Student: The target is glutathione S-transferase rho from Ovalentaria, possibly just one domain. Its site is mostly helical, with some loops, and the binder is a 68-residue minibinder.

Target: MAKDMTLWWGSGSLPCWRVMIALEEKKLQGYNQKLLSFEKGEHKSKEVMDVNPRGQVPAFKCGDKIINESYGACFFLECEYKSQGTKLIPENSSEKALVLQRTFEGNTLHQKMVDVFMYNRRVPENERHESAFKRLKETLTGEVQMWEGYLQKVRE

Starting binder: DDDDDDLLKIFARLIELLIEAKEPKLYMLAIIIKSELVFLAAMIFGPPQAKKFIKIVDKLEKKYKKRR

Co-folded model of the target and the binder:
């Protein structure tokens, strides 16, 4: 049981889902979930600011430990619950380093996803161009192809 | 029309990548890819449905693995 854990999160936040997926993979159930409204500014509430002075979610607390970076929380869960659920990070030092490299590169993948799928939400209608959107899709396709290569190399 | 086809191809590739990332040394990478699939689902279907989409993706993964 994950009784000593609290996750402050908001709907639509990918970094929050990173932590939630890791908790599920580790078979950690029953943690305290505090769903916040971004529209109401609850991520800037005193409660959140007390655990994350950046006023951002996810904010994750386990006992007296506070880990607000989403991938940092994932690594914390792996380290603390190694014998439970899915093993997320290999033991070999070289393989661990490669997984860490890909983890940081995951932010590049996410930015390219946002550029495409949030285009109509972020680019004012009068600044939208079909050719610009097509280039963003090509850029994302190239990034996905690069990840295909990454996964192919690891399997060999 | 072409734009729809391009986006569907990206979606299909992310599903394939998630399945491949579930290899033993790729599990952290599976979190990376799965979070992007949840993000995609939230953009298409709205954020409240994203959690239900995770369960659908999990079922598809299990079905695909059985074929290997």
């Amino acid at each position: 049981m994950a009784k000593d854990m609290t996750l402050w999160w908001g709907s639509g936040s990918l970094p929050c889902w990173r932590v939630m997926i890791a908790l599920e993979e580790k078979k950690l159930q029953g943690y305290n979930q505090k769903l916040l409204s971004f529209e109401k500014g609850e991520h800037k509430s005193k409660e959140v600011m007390d655990v994350n002075p950046r006023g951002q979610v996810p904010a994750f607390k386990c006992g007296d430990k506070i880990i607000n970076e989403s991938y940092g929380a994932c690594f914390f869960l792996e380290c603390e619950y190694k014998s439970q659920g899915t093993k997320l990070i290999p033991e070999n030092s070289s393989e661990k380093a490669l997984v860490l490299q890909r983890t940081f590169e995951g932010n590049t993948l996410h930015q390219k996803m946002v550029d495409v799928f949030m285009y109509n939400r972020r680019v004012p209608e009068n600044e939208r161009h079909e050719s610009a959107f097509k280039r963003l899709k090509e850029t994302l396709t190239g990034e996905v192809q690069m990840w295909e290569g990454y996964l192919q190399k690891v399997r060999e | 029309d072409d734009d729809d086809d391009d986006l569907l191809k990206i979606f299909a590739r992310l599903i394939e990548l998630l399945i491949e990332a579930k290899e033993p040394k790729l599990y952290m990478l599976a979190i990376i890819i799965k979070s992007e699939l949840v993000f995609l689902a939230a953009m298409i279907f709205g954020p409240p449905q994203a959690k239900k989409f995770i369960k659908i993706v999990d079922k598809l993964e299990k079905k695909y693995k059985k074929r290997r």

Tutor: All structures and binding effects here are computational predictions, not measurements. Each mutant is compared with the parent sequence, the best design so far. Replacements are in the binder, and the residues they touch are the target's.

Student: L7 touches F117, I33 grazes L109 and W147, and F39 lies against L14, H110, M113, V114 and M118. Does L7I/I33T/F39Y make a stronger partner?

Tutor: No, a far weaker one is predicted. No reliable pose emerges, so contacts cannot explain why.

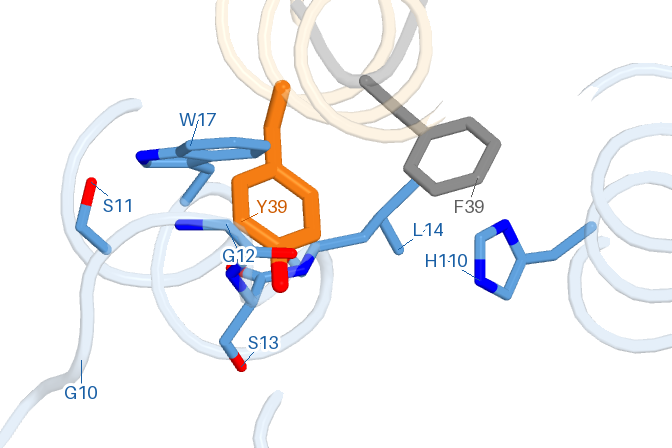
F39Y overlaid on the parent's pose near target L14, W17 and H110, with the old side chain gray, the new orange and target residues blue. The close-ups each come from a single predicted structure, whose polar contacts are dashed; the text follows the consensus of the predictions, so the two can differ.

Student: I10 rests on L140, and F39 on the patch around M113. Does I10F/F39M bind more tightly?

Tutor: No, less tightly, by prediction. Its placement is uncertain, and either replacement could be responsible.

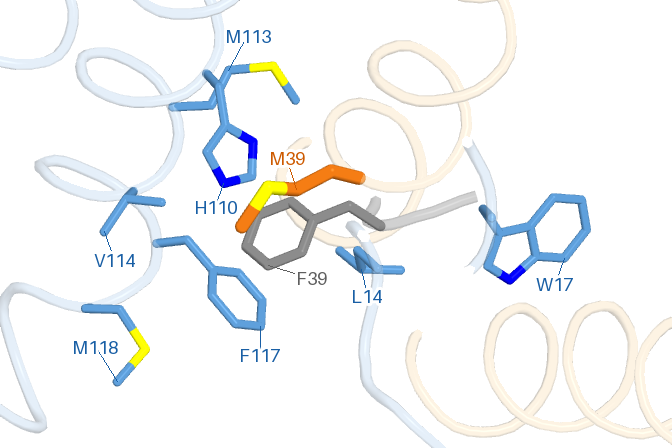
F39M near target L14, M113 and F117.

Student: R13 forms a salt bridge with E148, and K34 touches I21. Would R13N/K34H raise or lower binding?

Tutor: It is expected to lower it sharply. Losing the salt bridge may contribute, though there is no dependable pose to consult.

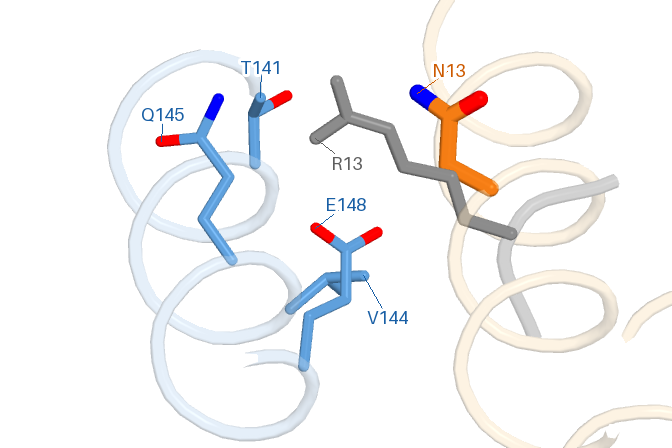
R13N overlaid on the parent's pose near target V144 and E148.

Student: I33 skims L109 and W147, while L40 meets M113 and F117. Does I33W/L40I gain binding?

Tutor: No, the predicted loss is large, with no settled pose. Tryptophan may be too bulky here.

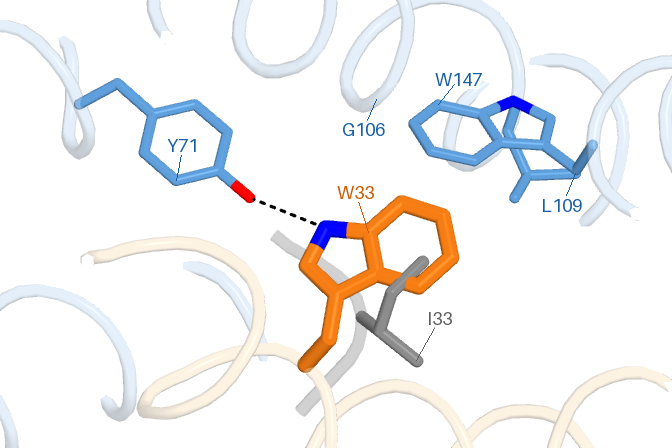
I33W near target L109 and W147.

Student: I32, in the second helix, sits against Y71, T103 and W147. Would I32V improve our hit?

Tutor: Yes, a predicted improvement, and it becomes the parent sequence. Valine keeps those partners, while binder M28 trades Y71 for I89 and T103. Shedding a methyl group probably lets the helix settle better.

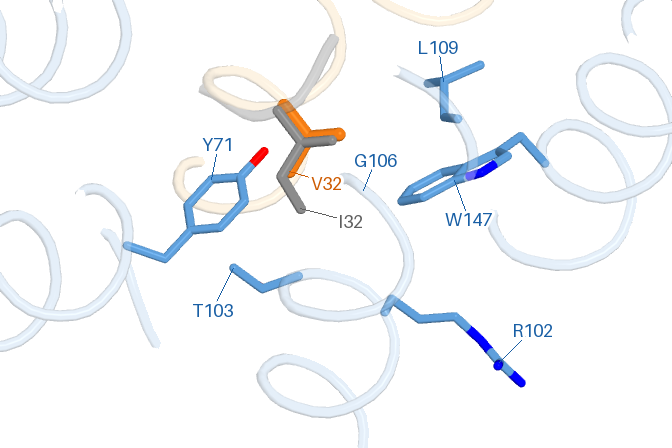
I32V among target Y71, T103 and W147.

Student: E36 touches L14, L109 and M113 and hydrogen-bonds to H110. M43 meets M118 and R121, and loop residue P47 makes a backbone hydrogen bond to S11. How would E36A/M43Q/P47E shift binding?

Tutor: Modelled binding strengthens, and all three carry forward. A36 touches M113 and Q43 touches F117, while E47 hydrogen-bonds to S11, W17 and the G12 backbone. Removing a charge from largely greasy surroundings may help, as may the loop's new bonds, but their shares are unknown.

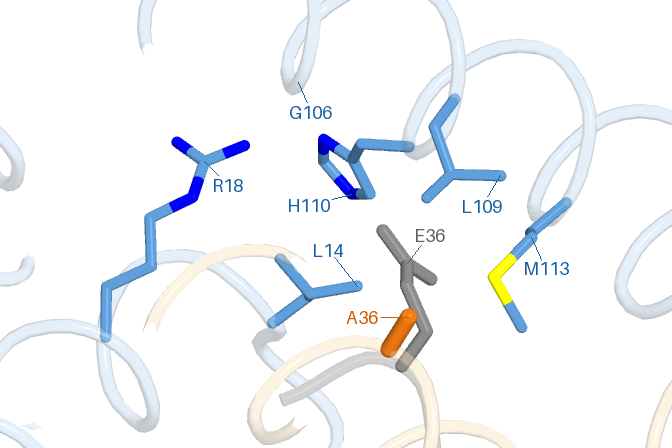
E36A near target L109, H110 and M113.

Student: P24 grazes K87, and I31 contacts R18, I21, A22 and L88. Is P24S/I31V a stronger partner?

Tutor: Yes, a stronger one is predicted, and both replacements stay. S24 only brushes V154 and R155, and V31 keeps R18 and I21. Those contacts don't readily explain the gain.

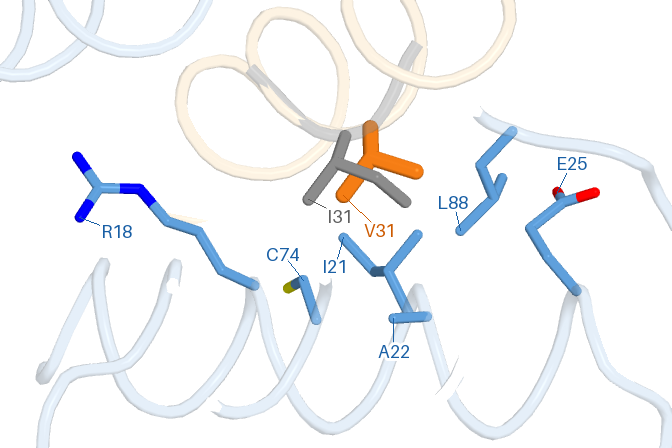
I31V near target R18, I21 and A22.

Student: F39 now lies against G12, L14, W17, M113 and F117, while K51, in the third helix, has no steady partner. Does F39R/K51H bind more tightly?

Tutor: Yes, more tightly in the prediction, making this the parent sequence. R39 keeps those neighbours and hydrogen-bonds to the G12 backbone, and H51 meets W9. Arginine's long stem may stand in for the ring while its tip adds a bond, though H51 could also explain the gain.

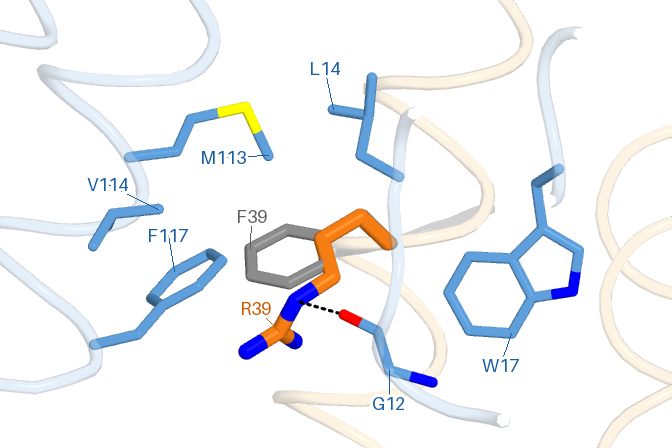
F39R near target G12, W17 and F117.

Student: D6 pairs with K137. M28 nestles among Y71, C74, L88, I89 and T103, bonding backbone to backbone with L88. Does D6Y/M28Q gain binding?

Tutor: No, it is predicted to be neutral, so the parent sequence stays. Y6 hydrogen-bonds to T141 and the K137 backbone, perhaps offsetting the lost salt bridge. Q28 leaves Y71 and C74 but keeps the L88 bond.

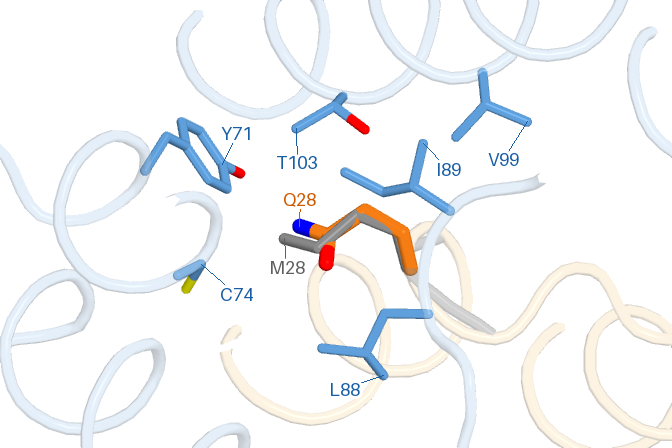
M28Q near target L88, I89 and T103.

Student: D6 has that K137 salt bridge, and E20 hardly reaches L151 and R155. Would D6E/E20T be an improvement?

Tutor: No, it is a lateral change by prediction, and isn't kept. E6 preserves the bridge and T20 rests on R155, so the interface seems little altered.

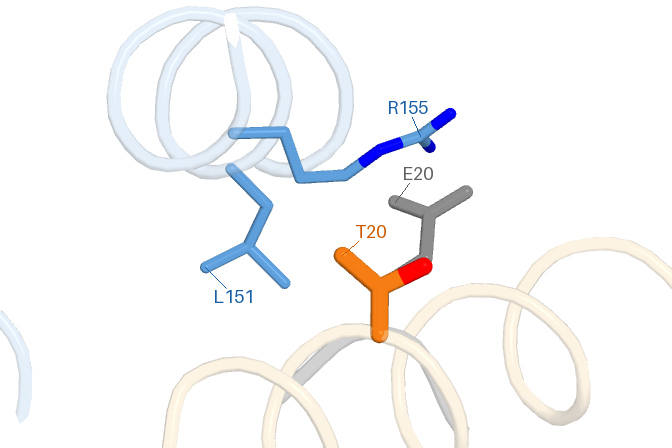
E20T near target L151 and R155.

Student: V31 touches R18 and I21, and V38 touches W17. How would binding shift with V31M/V38A?

Tutor: It is expected to weaken. M31 reaches A22 and C74 but leaves R18, and binder M28 loses C74. Methionine may crowd its neighbour, while alanine offers W17 less surface.

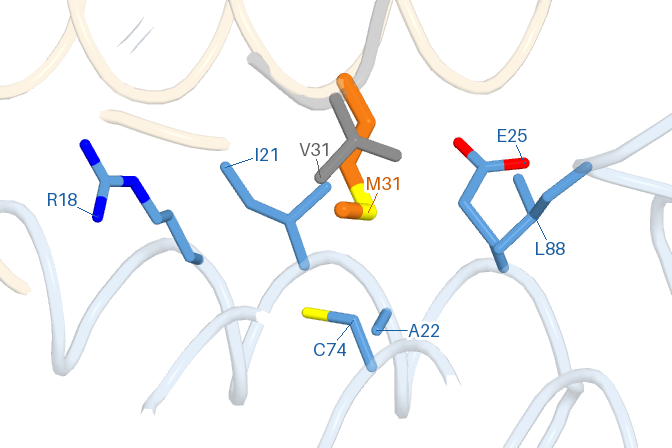
V31M near target I21, A22 and C74.

Student: V38 leans on W17, and Q43 on F117. Does V38L/Q43M give a stronger partner?

Tutor: No, a weaker one, as modelled. L38 adds I21 and M43 adds V116, but binder R39 loses its packing against G12, and binder L40 loses F117. The new packing may come at the neighbours' expense.

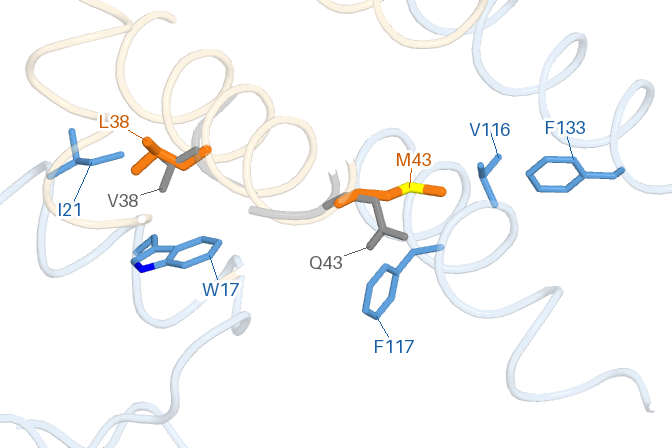
V38L/Q43M near target W17, I21, V116 and F117.

Student: R13 touches V144 and pairs with E148, S35 meets L14 and R18, and A42 meets W17. Does R13L/S35E/A42T bind more tightly?

Tutor: No, far less tightly, by prediction. L13 keeps V144, T42 keeps W17, and E35 even forms a salt bridge with R18. Losing the E148 pairing is a plausible cost, shared with the R13N mutant, though burying glutamate could also hurt.

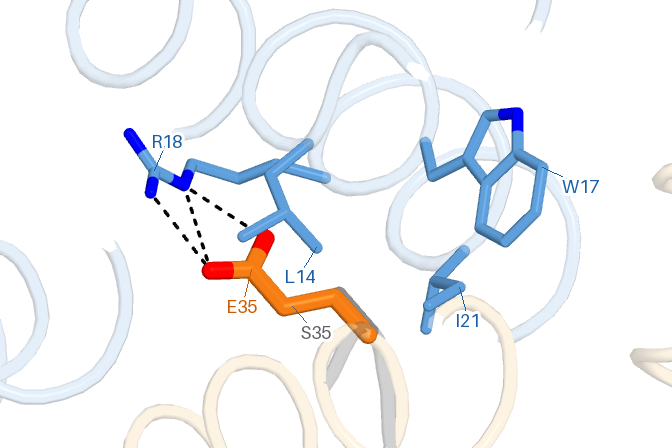
S35E near target L14, W17 and R18.

Student: Y27 lies on T86 and L88, and V32 on Y71, T103 and W147. Would Y27P/V32A raise or lower binding?

Tutor: Lower it, the prediction says. P27 keeps its partners, but A32 only grazes Y71 and W147, and binder M28 loses its backbone bond to L88. Proline may distort the backbone, and alanine may underfill a pocket that suits valine.

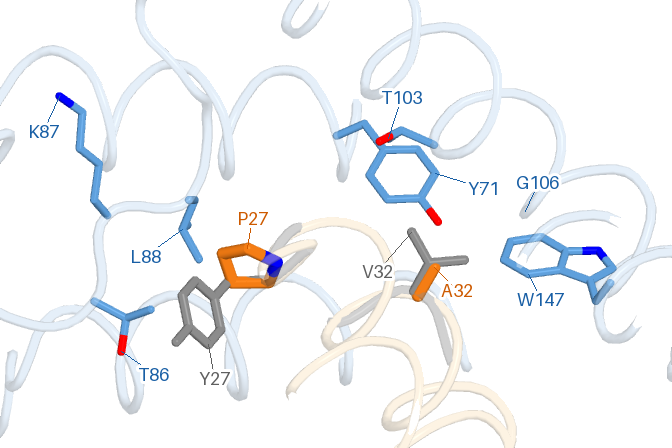
Y27P/V32A near target Y71, L88 and W147.

Student: V31 contacts R18 and I21, E47 hydrogen-bonds to S11, and F53 touches W17. Does V31I/E47K/F53L gain binding?

Tutor: No, computed binding is about the same, and the parent sequence stays. I31 adds A22, E25 and L88, K47 has no steady contact, and L53 keeps W17. Gains and losses may cancel, so neither V31 nor E47 looks indispensable.

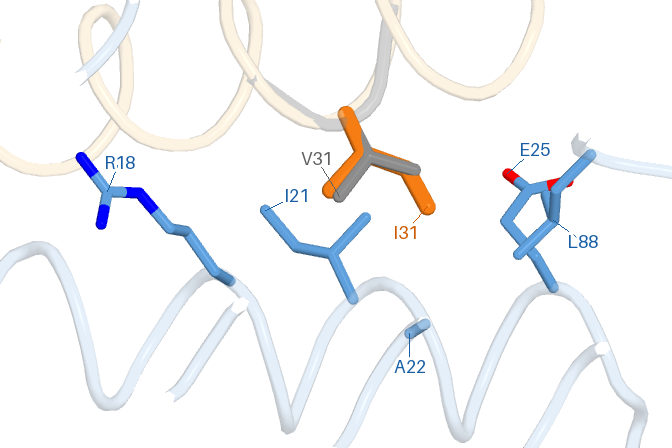
V31I near target A22, E25 and L88.

Student: L7 touches F117, M28 occupies its pocket beside L88, and A50 meets W9 and S11. Would L7I/M28R/A50F improve our hit?

Tutor: No, a large setback is predicted, with no trustworthy pose. A buried charge at 28 or bulk at 50 could be responsible, as could L7I, which also appears in an earlier much weaker mutant.

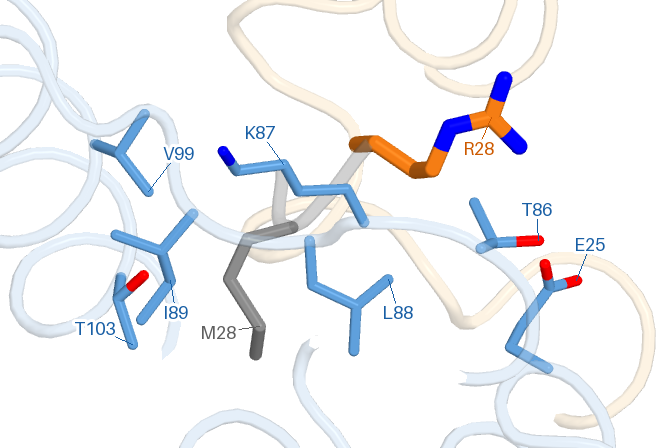
M28R near target L88, I89 and V99.

Student: Which design comes out best overall?

Tutor: The one carrying P24S/I31V/I32V/E36A/F39R/M43Q/P47E/K51H. It is predicted to bind far better than the start, with a confidently modelled interface.

Final binder: DDDDDDLLKIFARLIELLIEAKESKLYMLAVVIKSALVRLAAQIFGEPQAHKFIKIVDKLEKKYKKRR

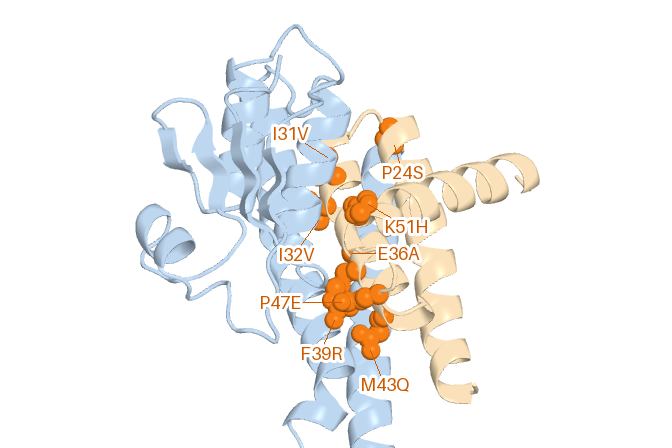
The final complex, with the target pale blue, the binder pale orange and side chains that differ from the start as orange spheres.

Student: What does this target want from a binder?

Tutor: The predictions favor a second helix with compact side chains at 31, 32, 35, 36 and 38. Valine at 32, facing target Y71, T103 and W147, has the clearest support, as the only replacement made alone. They also favor an uncharged residue at 28 that keeps the backbone bond to target L88, and arginine at 39 reaching target G12, together with histidine at 51 against target W9.

On the first helix, they favor hydrophobic residues at 7, 10 and 17, and arginine at 13 opposite target E148, while positions 6 and 20 appear tolerant. The changes to avoid, inferred from combined replacements, are losing that arginine, proline at 27, charge at 28, 35 or 36, alanine at 32, and large aromatics at 33 or 50.